# Shaping a minibinder against a CHY-type domain

Our target was a CHY-type domain-containing protein from Actinomycetes, and the sequence we used may be a single domain of it. The site consisted mostly of loops, which a helical minibinder of 91 residues faced chiefly with its first two helices.

The target sequence: MNDKQGATAAESVGSTVDVIVGAIDGEGRCAHWHAAVDVVANRCATCNKWFACSLCHAEIADHPFGPMPLDVPAAMCGACGHTMNYHEYSAATSRLARPACPACGHGFNPGCGLHAGIYFEL

The starting binder: SENMSEEEMEEEIEEFFEWFEEEFGDYSPEKQAEYLVWAIEANIDKFSRRSLKFFLKKALEDKELREYLVKEFKENGLDVDFLLEVIKELQ

Predicted complex (target, then binder):
Amino acid sequence: MNDKQGATAAESVGSTVDVIVGAIDGEGRCAHWHAAVDVVANRCATCNKWFACSLCHAEIADHPFGPMPLDVPAAMCGACGHTMNYHEYSAATSRLARPACPACGHGFNPGCGLHAGIYFEL
Amino acid sequence: SENMSEEEMEEEIEEFFEWFEEEFGDYSPEKQAEYLVWAIEANIDKFSRRSLKFFLKKALEDKELREYLVKEFKENGLDVDFLLEVIKELQ
């Protein structure tokens, strides 16, 4: 028998990080922000989709970006797929120097916290 | 900690510029200024007037950034007069 009885065959390590709306590469960089460190994606509470940035959302969606509750894992490192709630994200970006994904160590944009109020219900 | 001393903040700024050179050193001065200003804006509540001056003096060690930092300060509504004061202090 195929080894699929207790698990779906469609589930793979990469399936949940395959779609970041507005991304121009596999790690969530977009036309607006595409430096090596521009890998943070955010999930809109209104449509529940991941977007590379708020400008991508503004160009594509027919609604304002919906901020998420602070305990919902709604920030993602596009380099490894690690998702974070606001508290994890804030801790990962709380220093000016060397902001990075807590799971894979990939550097984040030093301005990552600038628009946290767009993405989370602060 | 929630309360960082001026000396601790200056150490963090030095670490930032070491990292920034590694990540962005090959970018044009215009792009570098864009990312520097975004970093300031994202962390504005962590800067005192003293530590922001320290940050700007470190950035202005690269003279090619000067005009682009002025441009970015204007475009993002930051205190251009303060930046110009720092520039004058370095002349």

Every structure and every effect on binding here was computed, not measured.

## 1. Tyr35Lys

We began with Tyr35Lys, in the binder's second helix. The tyrosine lay against target Trp33, Ala35 and Asn109 and hydrogen-bonded to Asp38.

The substitution was expected to weaken the complex, so we kept the starting design. The variant could not be placed reliably on the target. A lysine near an aspartate sounds attractive, but charge apparently could not replace the ring and its hydroxyl.

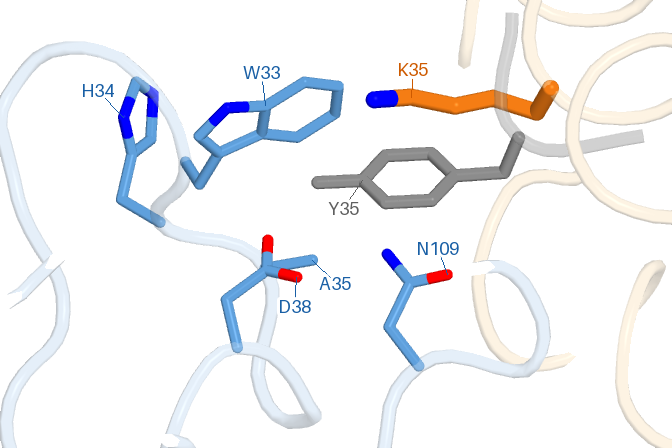
Tyr35Lys near target Trp33, Ala35, Asp38 and Asn109, with the old side chain gray, the new one orange and target residues blue. Dashes in these pictures mark polar contacts in a single prediction; the text follows the consensus of the predictions, so the two can differ.

## 2. Lys31Ile

In the same helix, Lys31Ile replaced a residue with no lasting target contact.

Our model suggested that this enhanced recognition, making the variant the best design so far. Isoleucine formed no lasting contact either, so the contacts did not explain the gain.

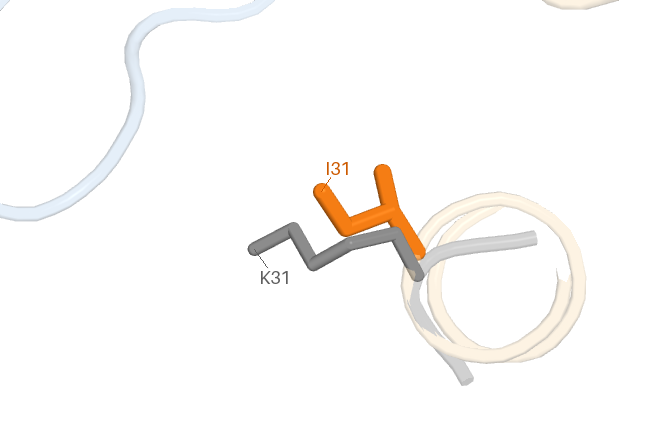
Lys31Ile, with no target residue near enough to draw.

## 3. Tyr35Gln

Next, Tyr35Gln removed the tyrosine, which now touched target Ala35, Asp38 and Asn109 and still hydrogen-bonded to Asp38.

Per the model, binding moved downward, and tyrosine stayed. Glutamine offered only a hydrogen bond to target Asn109, probably too little to repay the lost packing and the bond to Asp38.

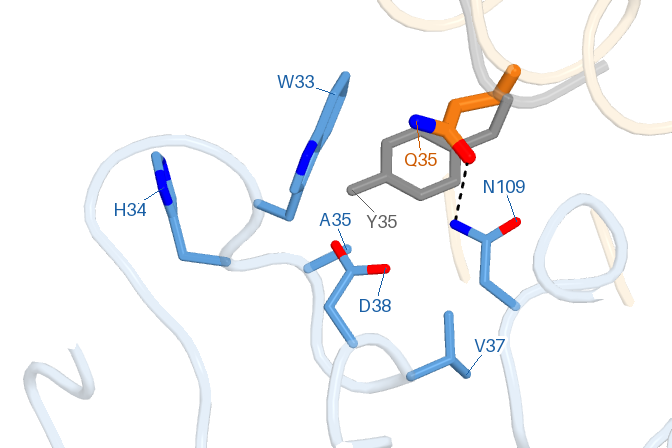
Tyr35Gln beside target Trp33, Ala35, Asp38 and Asn109.

## 4. Asn43His

Farther along the second helix, Asn43His changed a residue resting on target Leu96.

The predicted verdict was improved binding, and we carried histidine forward. It kept Leu96, reached target Ser94 and hydrogen-bonded to the backbone of Pro110. A larger, still polar side chain may have bridged these loop segments better.

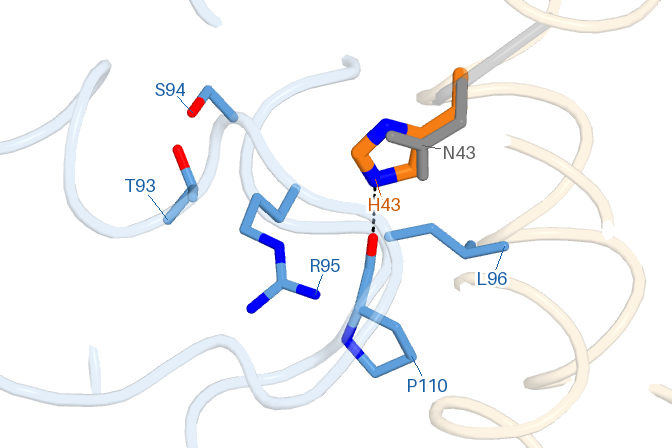
Asn43His among target Ser94, Arg95, Leu96 and Pro110.

## 5. Asp26Gly

Asp26Gly took us to the loop after the binder's first helix, where aspartate had no steady partner on the target.

The complex was expected to be about as strong as before, so we left this substitution behind. Glycine found no partner either, suggesting that the position mattered little to the interface.

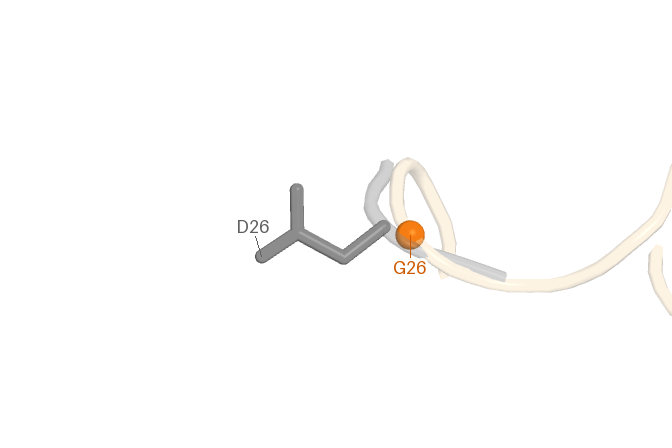
Asp26Gly, with no target residue within drawing distance.

## 6. Phe24Leu

In the first helix, Phe24Leu exchanged a ring touching target Val37 for a branched side chain.

Our model suggested essentially no effect on recognition, and phenylalanine remained. Leucine also touched Val37, so a nonpolar group seemed sufficient, aromatic or not.

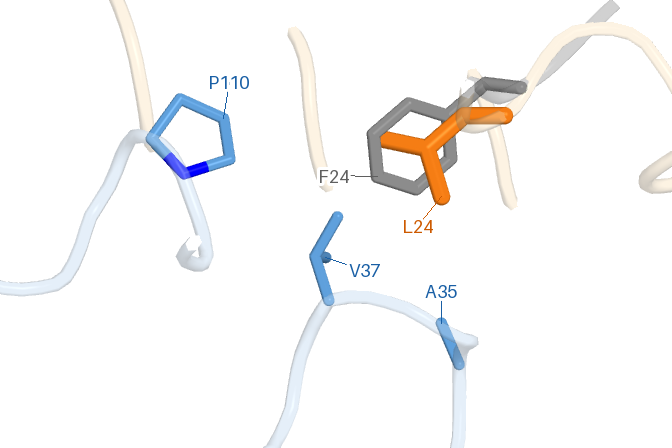
Phe24Leu near target Ala35, Val37 and Pro110.

## 7. Glu41Met

Glu41Met removed a charge from the second helix, where glutamate leaned on target Leu114.

Modelled binding moved neither up nor down appreciably, and we kept glutamate. Methionine met the same leucine. Perhaps the carbon stem of glutamate already supplied what that contact needed.

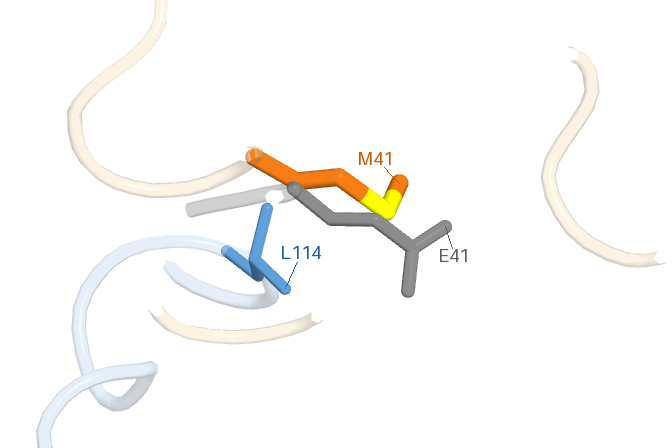
Glu41Met beside target Leu114.

## 8. Ala39Ile

Ala39Ile enlarged a small second-helix residue sitting against target Pro110.

The computed verdict was worse binding, so alanine stayed. Isoleucine still touched Pro110, but packing was lost between binder Glu12 and target Arg95, binder Glu15 and target Arg98, and binder Phe16 and target Pro110. The extra bulk may have wedged the first helix away from the target.

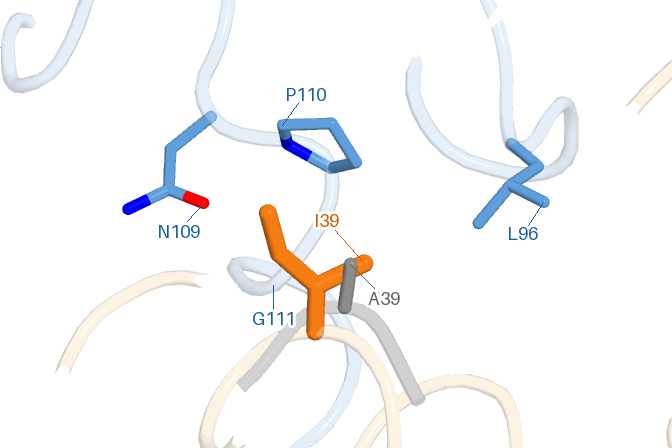
Ala39Ile with target Leu96, Asn109, Pro110 and Gly111.

## 9. Phe24Tyr and Phe55Glu

This variant combined Phe24Tyr with Phe55Glu. Binder Phe24 touched target Val37, while Phe55, in the third helix, touched target Leu96.

The pair was expected to weaken the complex greatly, and neither was kept. Tyr24 shifted to target Ala35, and Glu55 had no stable contact. Binder Phe47 now met Leu96, while binder Glu12 lost its packing against Arg95. Putting a charge beside a nonpolar leucine was a plausible cause, but neither substitution was tested alone.

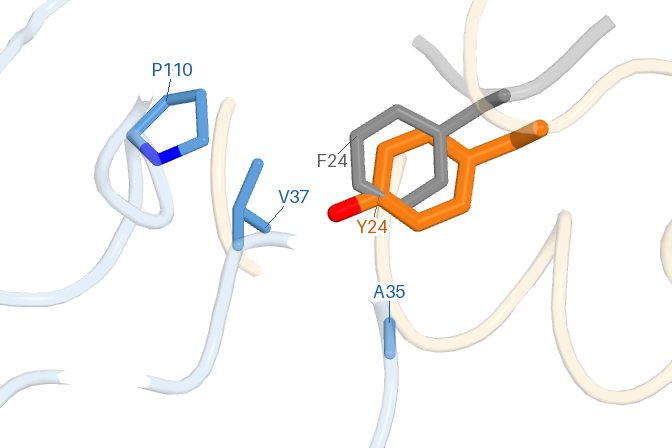
Phe24Tyr near target Ala35, Val37 and Pro110.

## 10. Glu23Trp and Tyr27Glu

Then came Glu23Trp with Tyr27Glu. Glu23, in the first helix, touched target Val37. Tyr27, in the following loop, lay against target Ala35 and hydrogen-bonded to the backbone of Ala36.

Our model suggested enhanced recognition, and both entered the best design so far. Trp23 spread across target Ala36, Val37, His106 and Gly107, whereas Glu27 only grazed Ala35 and Ala36. Binder Trp19 gained a hydrogen bond to the target's Pro99 backbone, and binder Tyr35 reached Val37. Meanwhile, binder Phe16 lost target Ala97, and binder His43 lost its bond to Pro110. The broad indole may have outweighed those losses, though we could not separate the two substitutions.

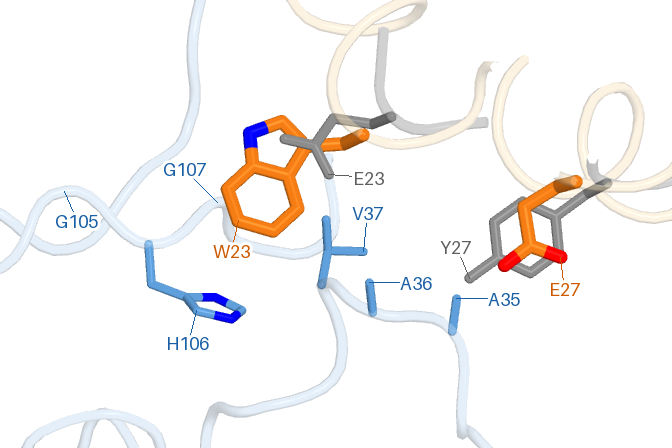
Glu23Trp and Tyr27Glu with target Ala35, Ala36, Val37, His106 and Gly107.

## 11. Glu22Asp

Glu22Asp shortened a first-helix side chain that formed a salt bridge with target Arg98.

Per the model, binding stayed about level, and we retained glutamate. The bridge disappeared, as did binder Trp19's bond to Pro99, while binder Trp38 picked up target Asn109 and Gly111. Either the bridge contributed little, we inferred, or the new packing compensated.

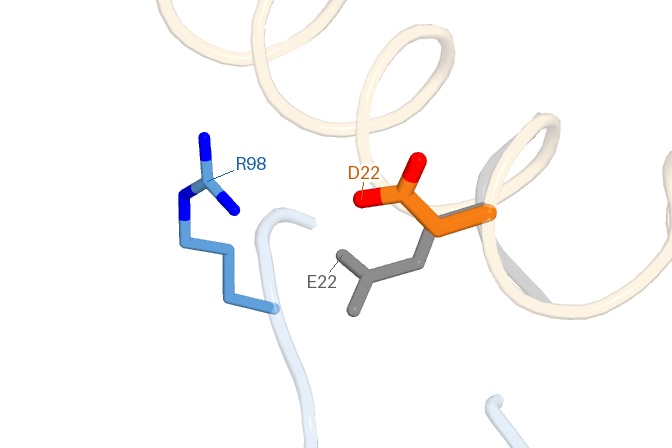
Glu22Asp beside target Arg98.

## 12. Glu12Trp and Glu15Asp

Glu12Trp and Glu15Asp altered neighbors on the first helix. Both glutamates formed salt bridges with target Arg95 and touched Ala97. Glu12 also lay against Arg95 and Leu96 and hydrogen-bonded to the backbone of Leu96 and Ala97.

The predicted verdict was weaker binding, and both glutamates stayed. Trp12 preserved the packing without the polar bonds, and Asp15 merely brushed target Arg95, Ala97 and Arg98. Binder Trp38 again gained Asn109 and Gly111. Losing the polar network probably hurt, although neither substitution could be blamed individually.

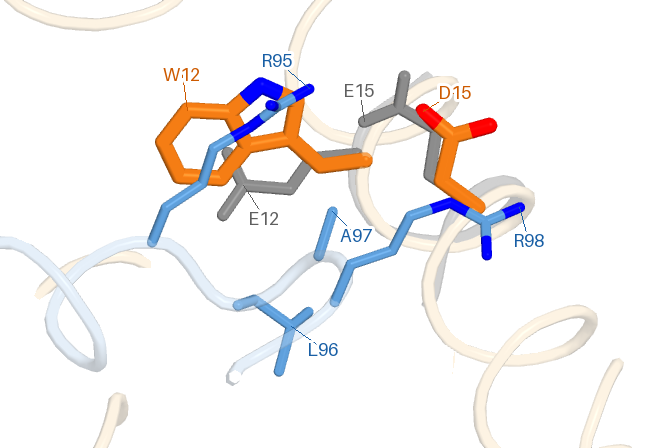
Glu12Trp and Glu15Asp along target Arg95, Leu96, Ala97 and Arg98.

## 13. Glu61Ala

In the third helix, Glu61Ala trimmed a residue without persistent target contact.

This was expected to leave the complex roughly unchanged, and it was not adopted. Alanine likewise stayed out of the interface, which presumably explained the result.

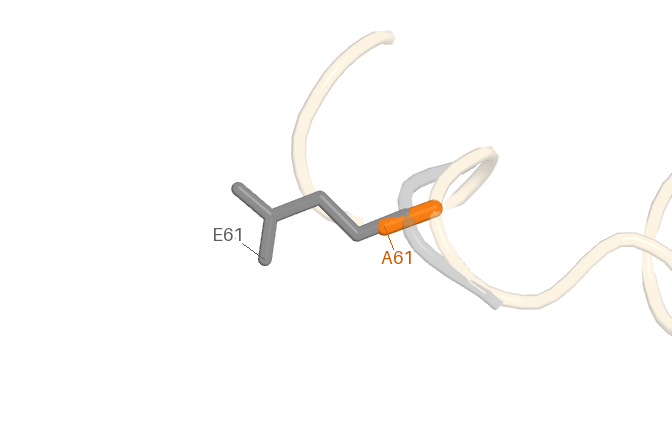
Glu61Ala, with no target residue close enough to show.

## 14. Glu41Met

Glu41Met returned, now in a binder carrying Trp23 and Glu27. Glutamate still rested on target Leu114.

Our model again suggested little effect on recognition, so glutamate remained. Methionine held Leu114 and binder Tyr35 gained target Trp33, but a greasier side chain still seemed to offer no advantage.

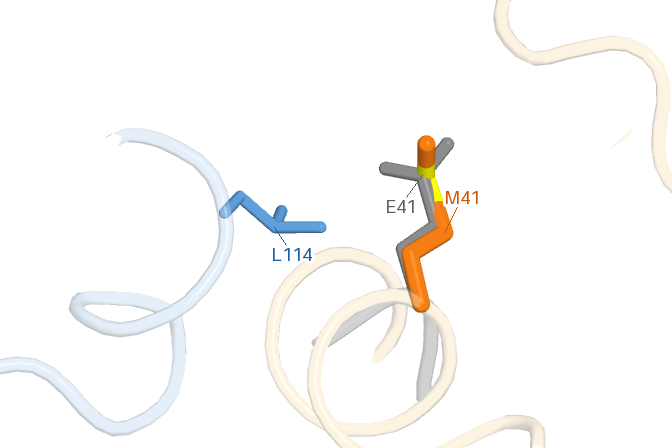
Glu41Met next to target Leu114.

## 15. Tyr35Met

Tyr35Met replaced a ring that by now touched target Ala35, Val37, Asp38 and Asn109, with its hydrogen bond to Asp38 intact.

Modelled binding fell far below that of the best design so far, and we kept tyrosine. Methionine touched only Asn109, and binder Trp19 lost its bond to target Pro99. Like lysine and glutamine, it lacked the flat ring tipped with a hydroxyl that this spot appeared to need.

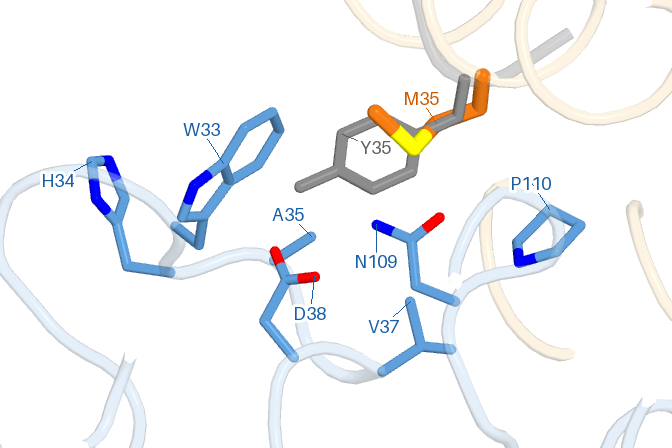
Tyr35Met among target Trp33, Ala35, Val37, Asp38 and Asn109.

## 16. Trp38Leu

Trp38Leu shrank a second-helix residue lying against target Trp33 and Leu114.

The computed verdict was improved binding, and we kept leucine. It retained Trp33 and gave up Leu114, while binder Tyr35 gained contact with Trp33. The smaller residue may have let its neighbors settle better, although that same tyrosine contact had appeared with Glu41Met without benefit.

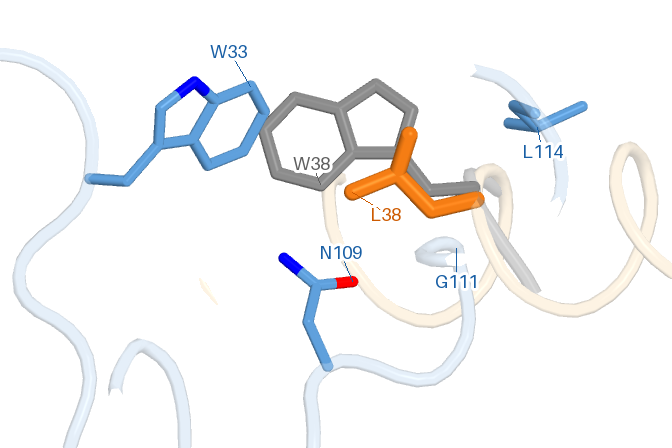
Trp38Leu with target Trp33, Asn109, Gly111 and Leu114.

## What the target asked of a binder

The overall best design carried Glu23Trp, Tyr27Glu, Lys31Ile, Trp38Leu and Asn43His. It was predicted to bind far better than the start, with a confidently modelled interface.

Its sequence: SENMSEEEMEEEIEEFFEWFEEWFGDESPEIQAEYLVLAIEAHIDKFSRRSLKFFLKKALEDKELREYLVKEFKENGLDVDFLLEVIKELQ

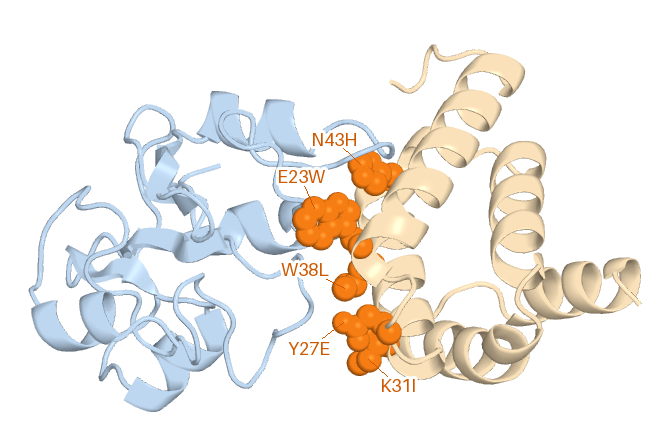
The final complex, with the target pale blue, the binder pale orange and the side chains that differ from the start as orange spheres.

On the binder's second helix, the predictions favored tyrosine at 35 for packing and bonding to target Asp38, a small residue at 39 against Pro110, leucine over tryptophan at 38 beside Trp33, and histidine at 43 against Ser94 through Leu96.

On the first helix, they favored glutamates at 12 and 15 facing target Arg95, and tryptophan at 23 spanning Val37 and His106, tested only alongside binder Glu27. Binder Phe16 and Trp19 supplied further aromatic packing but were never varied. Elsewhere, isoleucine at 31 was favored for reasons the contacts did not reveal.

The predictions tolerated leucine at binder position 24 and methionine at 41. They argued against flexible replacements for Tyr35, added bulk at 39 and disruption of the glutamate pair, and, less certainly, against a charge at 55, where phenylalanine covered target Leu96.